The target here is ornithine decarboxylase antizyme from Agaricomycotina, a protein best known for binding ornithine decarboxylase and steering it toward degradation. The sequence used may be only one domain of it. Every structure and outcome below was computed, not measured in a lab, so whether any of these designs truly binds is unknown.

Target, the antizyme: MEGVSAKWEGAVLALPGRERALYVDGAGVENVHLKECIVALLELADEHLSCTSLVICLPKAAPDLGEILHAMMYVGGQVVTRPPFPVAGEYILVGIGL
Binder, the 88-residue starting design: MTIKIKLRLINEDVILVSIVFGENSSIPFSKGFKFMENYEDLAKQKKGFEKEFEVEYDENDPEDVKKAKEKIKEFLEEFEKKLEKLKQ

This is the structural model for those sequences.
Amino acid sequence: MEGVSAKWEGAVLALPGRERALYVDGAGVENVHLKECIVALLELADEHLSCTSLVICLPKAAPDLGEILHAMMYVGGQVVTRPPFPVAGEYILVGIGL
Amino acid sequence: MTIKIKLRLINEDVILVSIVFGENSSIPFSKGFKFMENYEDLAKQKKGFEKEFEVEYDENDPEDVKKAKEKIKEFLEEFEKKLEKLKQ
Repeated sequence: MEGVSAKWEGAVLALPGRERALYVDGAGVENVHLKECIVALLELADEHLSCTSLVICLPKAAPDLGEILHAMMYVGGQVVTRPPFPVAGEYILVGIGL
Repeated sequence: MTIKIKLRLINEDVILVSIVFGENSSIPFSKGFKFMENYEDLAKQKKGFEKEFEVEYDENDPEDVKKAKEKIKEFLEEFEKKLEKLKQ
């Protein structure tokens, strides 16, 4: 594993009527080993924070957005069309079920 | 390799999370969660329970990696127990 630095900031939200999920900021995801980070985040969310899904929040203007979305769909990601909170319009949410 | 984890329990429905791989950073929970319009208000709340964790390990040594994962698991389990007490 090369000396790649990655920072993931986010929140677990357990809003009424919605599943408990870990939402993380995906800005800068093009500079990291995405699949390895997603696996680690899934383990954290599932095994330790009692989440039923992980949601990556991607800027629509992100470099290589199409490739990032394709990679996320390959590992089971789906676009979140009805987020449980107000989402800034320049973002797209991709959820992965646990 | 260094892994830093910061968790702040705001209430039973909200936990702020920050994970840093590779660099030693003491970055506070950022007001830069631009996807979540009310995050700044949540991040200003300082009354919640907060814990920080850091472990340094040699990622080329499988035993060191295994020990680091165990320490991370122990930290997270302690946090889970406190979360459960708040739900009671």

The site on the target has three parts. An exposed strand runs from A6 to L13, a helix offers L41, L44 and H48, and a mostly greasy pocket is lined by Y23, V24, C57, F85 and Y91. In the starting model, the binder laid its own strand along the target's, with backbone hydrogen bonds pairing D13 with A14, I15 with V12, V17 with G10, I19 with W8 and F21 with A6. The binder's F35 filled the pocket, and its second helix rested K73, L76 and E80 against the target's H48. This was the first current lead, and each variant below was compared with the lead of its moment.

Now, when it comes to M36→N, binding to the target was predicted to stay about where it was. M36 sits in a binder loop, where it touched the target's L13 and F85; the smaller, polar asparagine kept only F85. Nearby, K34 lost its contact with Y91 and F35 its backbone hydrogen bond with A88. Those losses would suggest a weaker binder, so the contacts don't explain the tie. The lead stayed as it was.

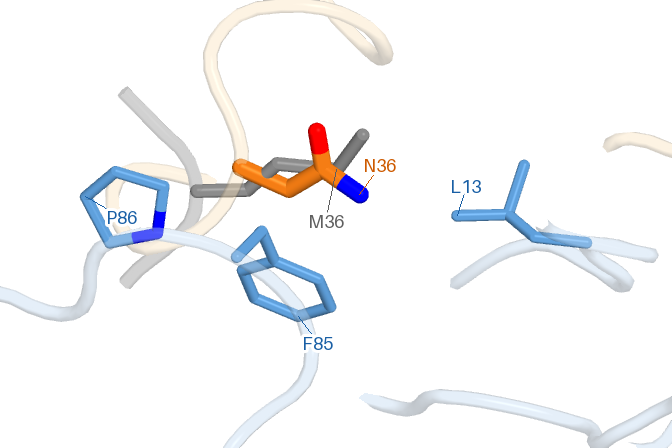
M36→N near the target's L13, F85 and P86, with the old side chain in gray, the new one in orange and the target's residues in blue. These views use one predicted model apiece and draw its polar contacts as dashes; the text follows the consensus of the predictions, so the two can differ.

In silico, E59→D should leave affinity for the target much the same. E59, in another binder loop, only grazed the target's M1, and the aspartate had no lasting contact at all. Aspartate carries the same charge on a shorter side chain, so there was probably little to lose. The lead was unchanged.

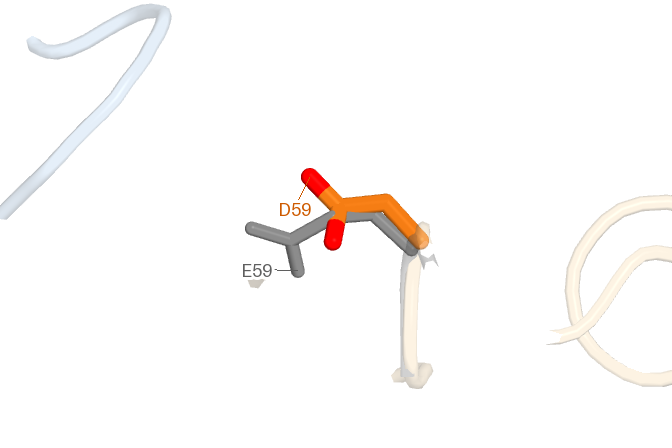
E59→D, with the old binder laid onto the new pose and no target residue close enough to be drawn.

In the V17→T variant, the modelled bond with the target was stronger than in the current lead. Position 17 lies mid-strand, and its backbone pairing with the target's G10 survived the change. The valine had packed against L22; the threonine kept that contact, added A11, and made side-chain hydrogen bonds to the backbone of G10 and A11. I19 and F21 also picked up contacts with L41. A likely reason is that threonine is close to valine in size but can hydrogen-bond. T17 was carried forward.

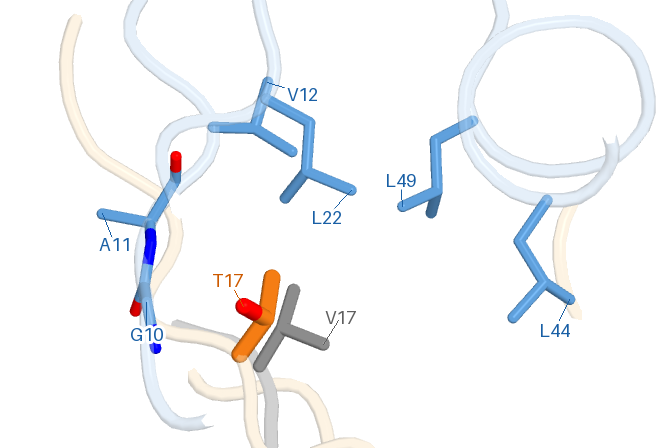
V17→T beside the target's G10, A11, V12, L22, L44 and L49.

Relative to the current lead, I5→L + S30→L + E37→R was predicted to bind far more weakly. I5 had only brushed the target's L44, but S30 made a hydrogen bond to E9, and E37 paired its backbone with P86 while packing against P86, V87 and A88. The model could not place the altered binder reliably, so its new contacts can't be read. Leucine can't replace serine's side-chain hydrogen bond, which may have hurt, but three changes came together and the blame can't be divided. The lead stayed put.

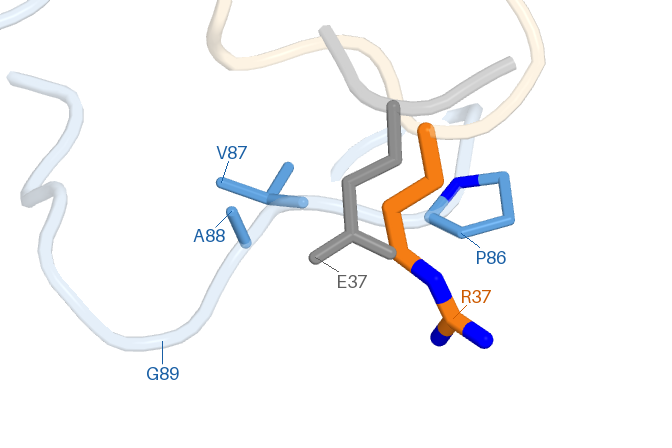
E37→R by the target's P86, V87, A88 and G89.

Scored the G32→P + F33→A + L76→F variant; predicted verdict: strongly beneficial. On the second helix, L76 had made only slight contact with the target's R20 and H48, whereas F76 packed against L44, H48 and L49. In the loop, F33 had rested on G10 and A11, while the small A33 touched E9. Residue 32 had no steady contact before or after. Elsewhere, S18 gained a hydrogen bond to E9 and F35 reached G10 and V24, while S30 lost its bond to E9 and E23 its contact with G3. The larger aromatic ring on the helix is a plausible contributor, though this variant alone can't separate the three. All three were carried forward.

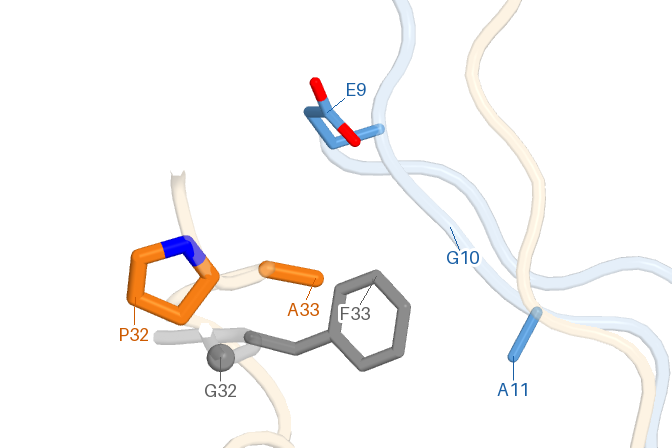
G32→P and F33→A facing the target's E9, G10 and A11.

Evaluated D13→N. This binder was predicted to bind more weakly than the current lead. D13 sits just before the pairing strand, and N13 kept its backbone hydrogen bond with the target's A14 and its packing on A14 and L15. It even added a side-chain hydrogen bond to the backbone of A14. F21 gained A6, but F76, far along the chain, lost L44. The change removed a negative charge, yet the local contacts don't show why that should matter. D13 was retained.

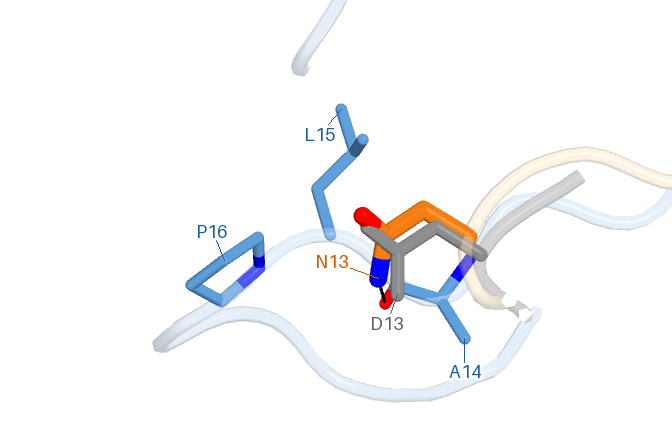
D13→N at the target's A14, L15 and P16.

Now, when it comes to K34→F, predicted binding to the target got weaker. K34 had packed on the target's Y91. F34 instead pushed in among Y23, V24, D25, C57 and F85, the pocket F35 already occupied, and F35 lost Y23 while gaining A11. A33 swapped its contact with E9 for a backbone hydrogen bond to D25, P32 picked up E9, and D13 let go of L15. Two bulky rings competing for one pocket may explain the drop. The lysine stayed.

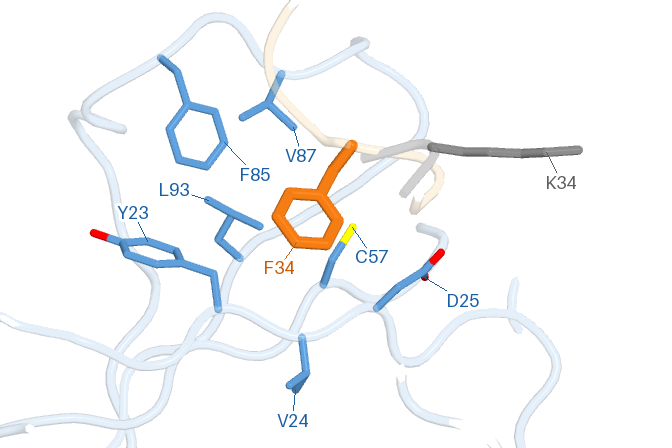
K34→F among the target's Y23, V24, D25, C57, F85, V87 and L93.

In silico, T17→I should lower affinity for the target. The isoleucine kept the backbone pairing with G10 and packed against G10, A11 and L22, but the threonine's side-chain hydrogen bonds to the backbone of G10 and A11 were gone. I19 also lost L41, A33 lost E9 and K34 lost Y91. New contacts, S30 bonding to E9 and Y57 packing on H48, evidently didn't make up for it in the model, and E59 now sat near the like-charged E43. Isoleucine's side chain can't hydrogen-bond, which fits the earlier predicted gain from threonine. T17 was kept.

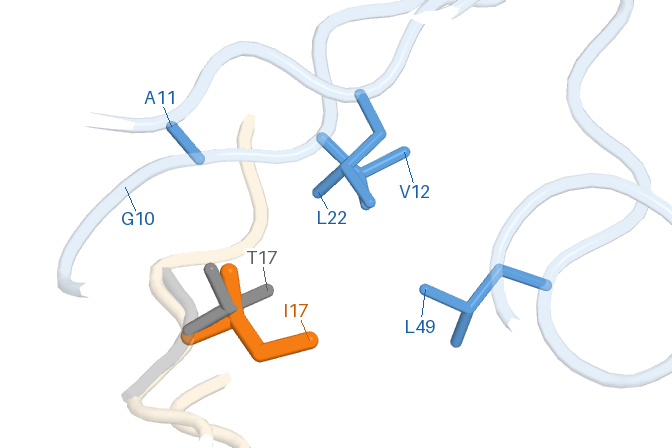
T17→I against the target's G10, A11, V12, L22 and L49.

In the V14→I + F21→L + F76→S variant, the bond with the target was predicted to be far weaker than in the current lead. V14 had packed on the target's L13. F21 had reached M1, W8, C37, A40 and L41 while pairing its backbone with A6, and F76 held L44, H48 and L49. No trustworthy pose came back, so the replacements' contacts are unknown. Swapping two large aromatic side chains for smaller ones probably cost packing, but the shares can't be told apart. The lead held.

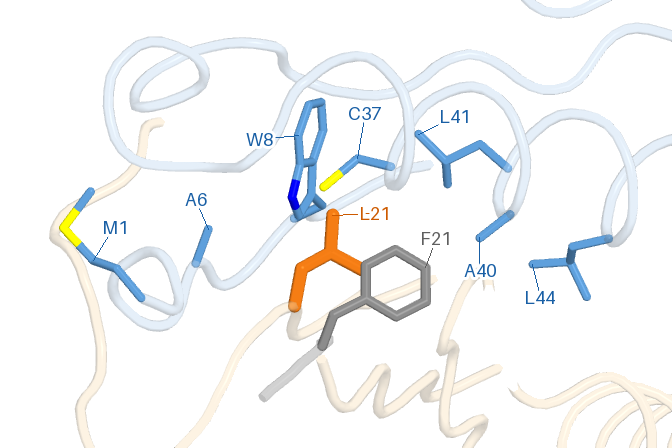
F21→L near the target's M1, A6, W8, C37, A40, L41 and L44.

Relative to the current lead, K34→L was predicted to be the weaker binder. Where K34 had packed on the target's Y91, L34 only skimmed A88 and Y91. D13 lost L15, A33 lost E9 and F35 lost G10. Like the phenylalanine tried here before, leucine gives up lysine's positive charge, which may be part of the cost. The lysine remained.

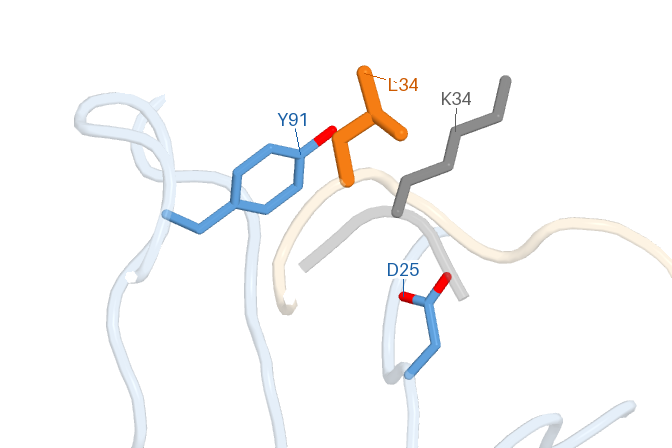
K34→L close to the target's D25 and Y91.

Scored the D13→N + I15→V + K34→F variant; predicted verdict: detrimental. N13 kept its backbone bond with the target's A14 but lost L15. V15 kept its backbone pairing with V12 and packed against it. F34 again entered the pocket of Y23, V24, D25, C57 and F85, while F35 lost Y23 and G10. A33 traded E9 for Y91 and a backbone hydrogen bond to D25. N13 and F34 had each been predicted to weaken binding alone, so this result says little about V15. Nothing was carried forward.

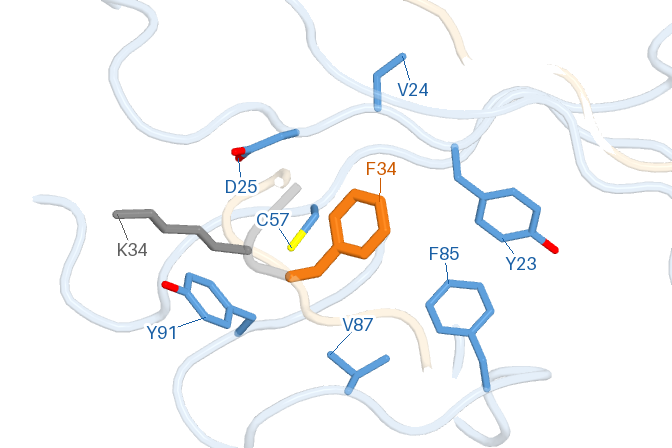
K34→F with the target's Y23, V24, D25, C57, F85, V87 and Y91.

Evaluated I15→P. This binder was predicted to bind far more weakly than the current lead. I15 sits in the pairing strand, where its backbone hydrogen-bonded with the target's V12. The model found no dependable pose for the proline version. Proline generally disrupts strand pairing, the likely reason here. I15 stayed.

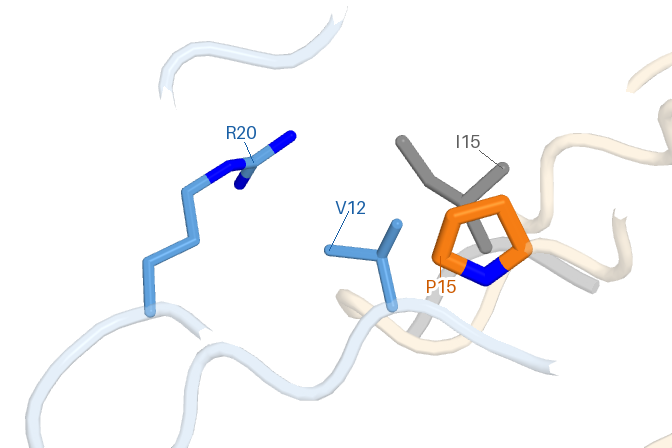
I15→P by the target's V12 and R20.

Now, when it comes to M36→I + N38→H + E59→Q, predicted binding to the target got weaker. M36 had touched L13 and F85, but I36 shifted to G10 and A11. N38 had packed on P86, and H38 found no steady partner. E59 had sat near the like-charged E2; neutral Q59 avoided that but made no contact of its own. I27 gained S5 and S30 gained a backbone hydrogen bond to E9, while D13 lost L15, K34 lost Y91 and F35 lost G10. Lost packing may be the reason, but no single change can be blamed. The lead stood.

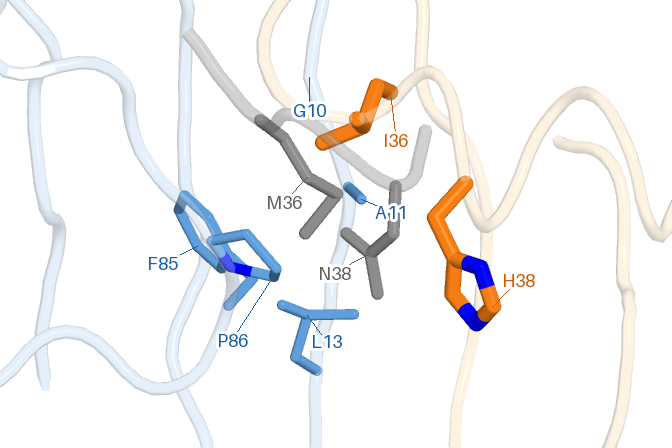
M36→I and N38→H around the target's G10, A11, L13, F85 and P86.

In silico, S26→E should raise affinity for the target. S26, in the loop after the pairing strand, had no steady contact, whereas E26 formed a salt bridge with the target's K7. K31 packed on K7 and E9, and E59 made a side-chain hydrogen bond to the backbone of M1; D13 lost its packing on A14. The opposite charges of glutamate and lysine offer a simple explanation. E26 was carried forward.

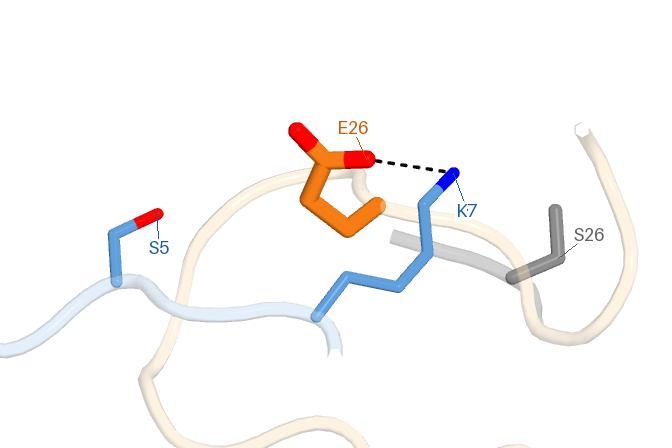
S26→E near the target's S5 and K7, with the old binder laid onto the new pose.

In the F76→L variant, the bond with the target was predicted to be far weaker than in the current lead. F76 had packed on L44, H48 and L49; L76 held only H48. With nothing else changed, this supports the idea that the helix needs the larger aromatic side chain here. F76 was kept.

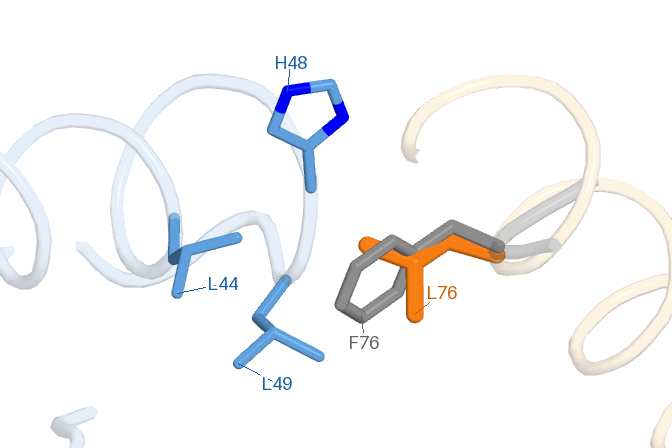
F76→L over the target's L44, H48 and L49.

Relative to the current lead, D13→T was predicted to bind far more weakly. T13 kept the backbone bond with the target's A14 but packed on A14 instead of L15. Farther off, E26 lost its salt bridge with K7, I27 its backbone hydrogen bond to K7, and I5 its contact with L44. Threonine, like asparagine, lacks aspartate's negative charge, though the contacts don't show how that charge helps. D13 stayed.

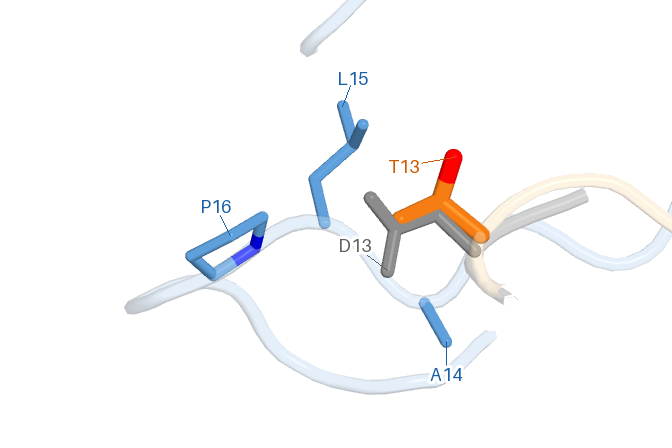
D13→T next to the target's A14, L15 and P16.

The best design overall was therefore the S26→E variant, which also carried V17→T, G32→P, F33→A and L76→F. It was predicted to bind far better than the starting design.

Final design: MTIKIKLRLINEDVILTSIVFGENSEIPFSKPAKFMENYEDLAKQKKGFEKEFEVEYDENDPEDVKKAKEKIKEFFEEFEKKLEKLKQ

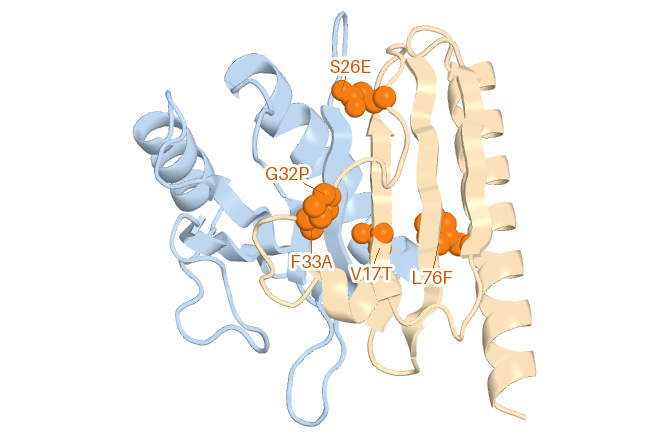
The whole final complex, with the target in pale blue, the binder in pale orange and the side chains that differ from the start as orange spheres.

What does this target seem to want from a binder? First, the predictions favor a strand from D13 to F21 that pairs cleanly with the target's A6 to A14. Position 17 does best with threonine, which is small and can hydrogen-bond to the target's backbone; valine and isoleucine both looked weaker. Proline at 15 should be avoided. D13 is worth keeping, since both neutral replacements tried alone looked worse, even if the reason is unclear.

Second, the helix facing L44, H48 and L49 favors a large aromatic side chain at 76, as the return to leucine showed most directly. Third, the pocket around Y23, C57, F85 and Y91 appears well served by F35 alone, with lysine beside it at 34 rather than another greasy residue. Fourth, an acidic side chain at 26 suits the target's K7.

Other positions are less certain. M36 seemed to tolerate asparagine and E59 aspartate, both tested in the starting design. The proline at 32 and alanine at 33 were only ever tested alongside F76, so their own value remains open.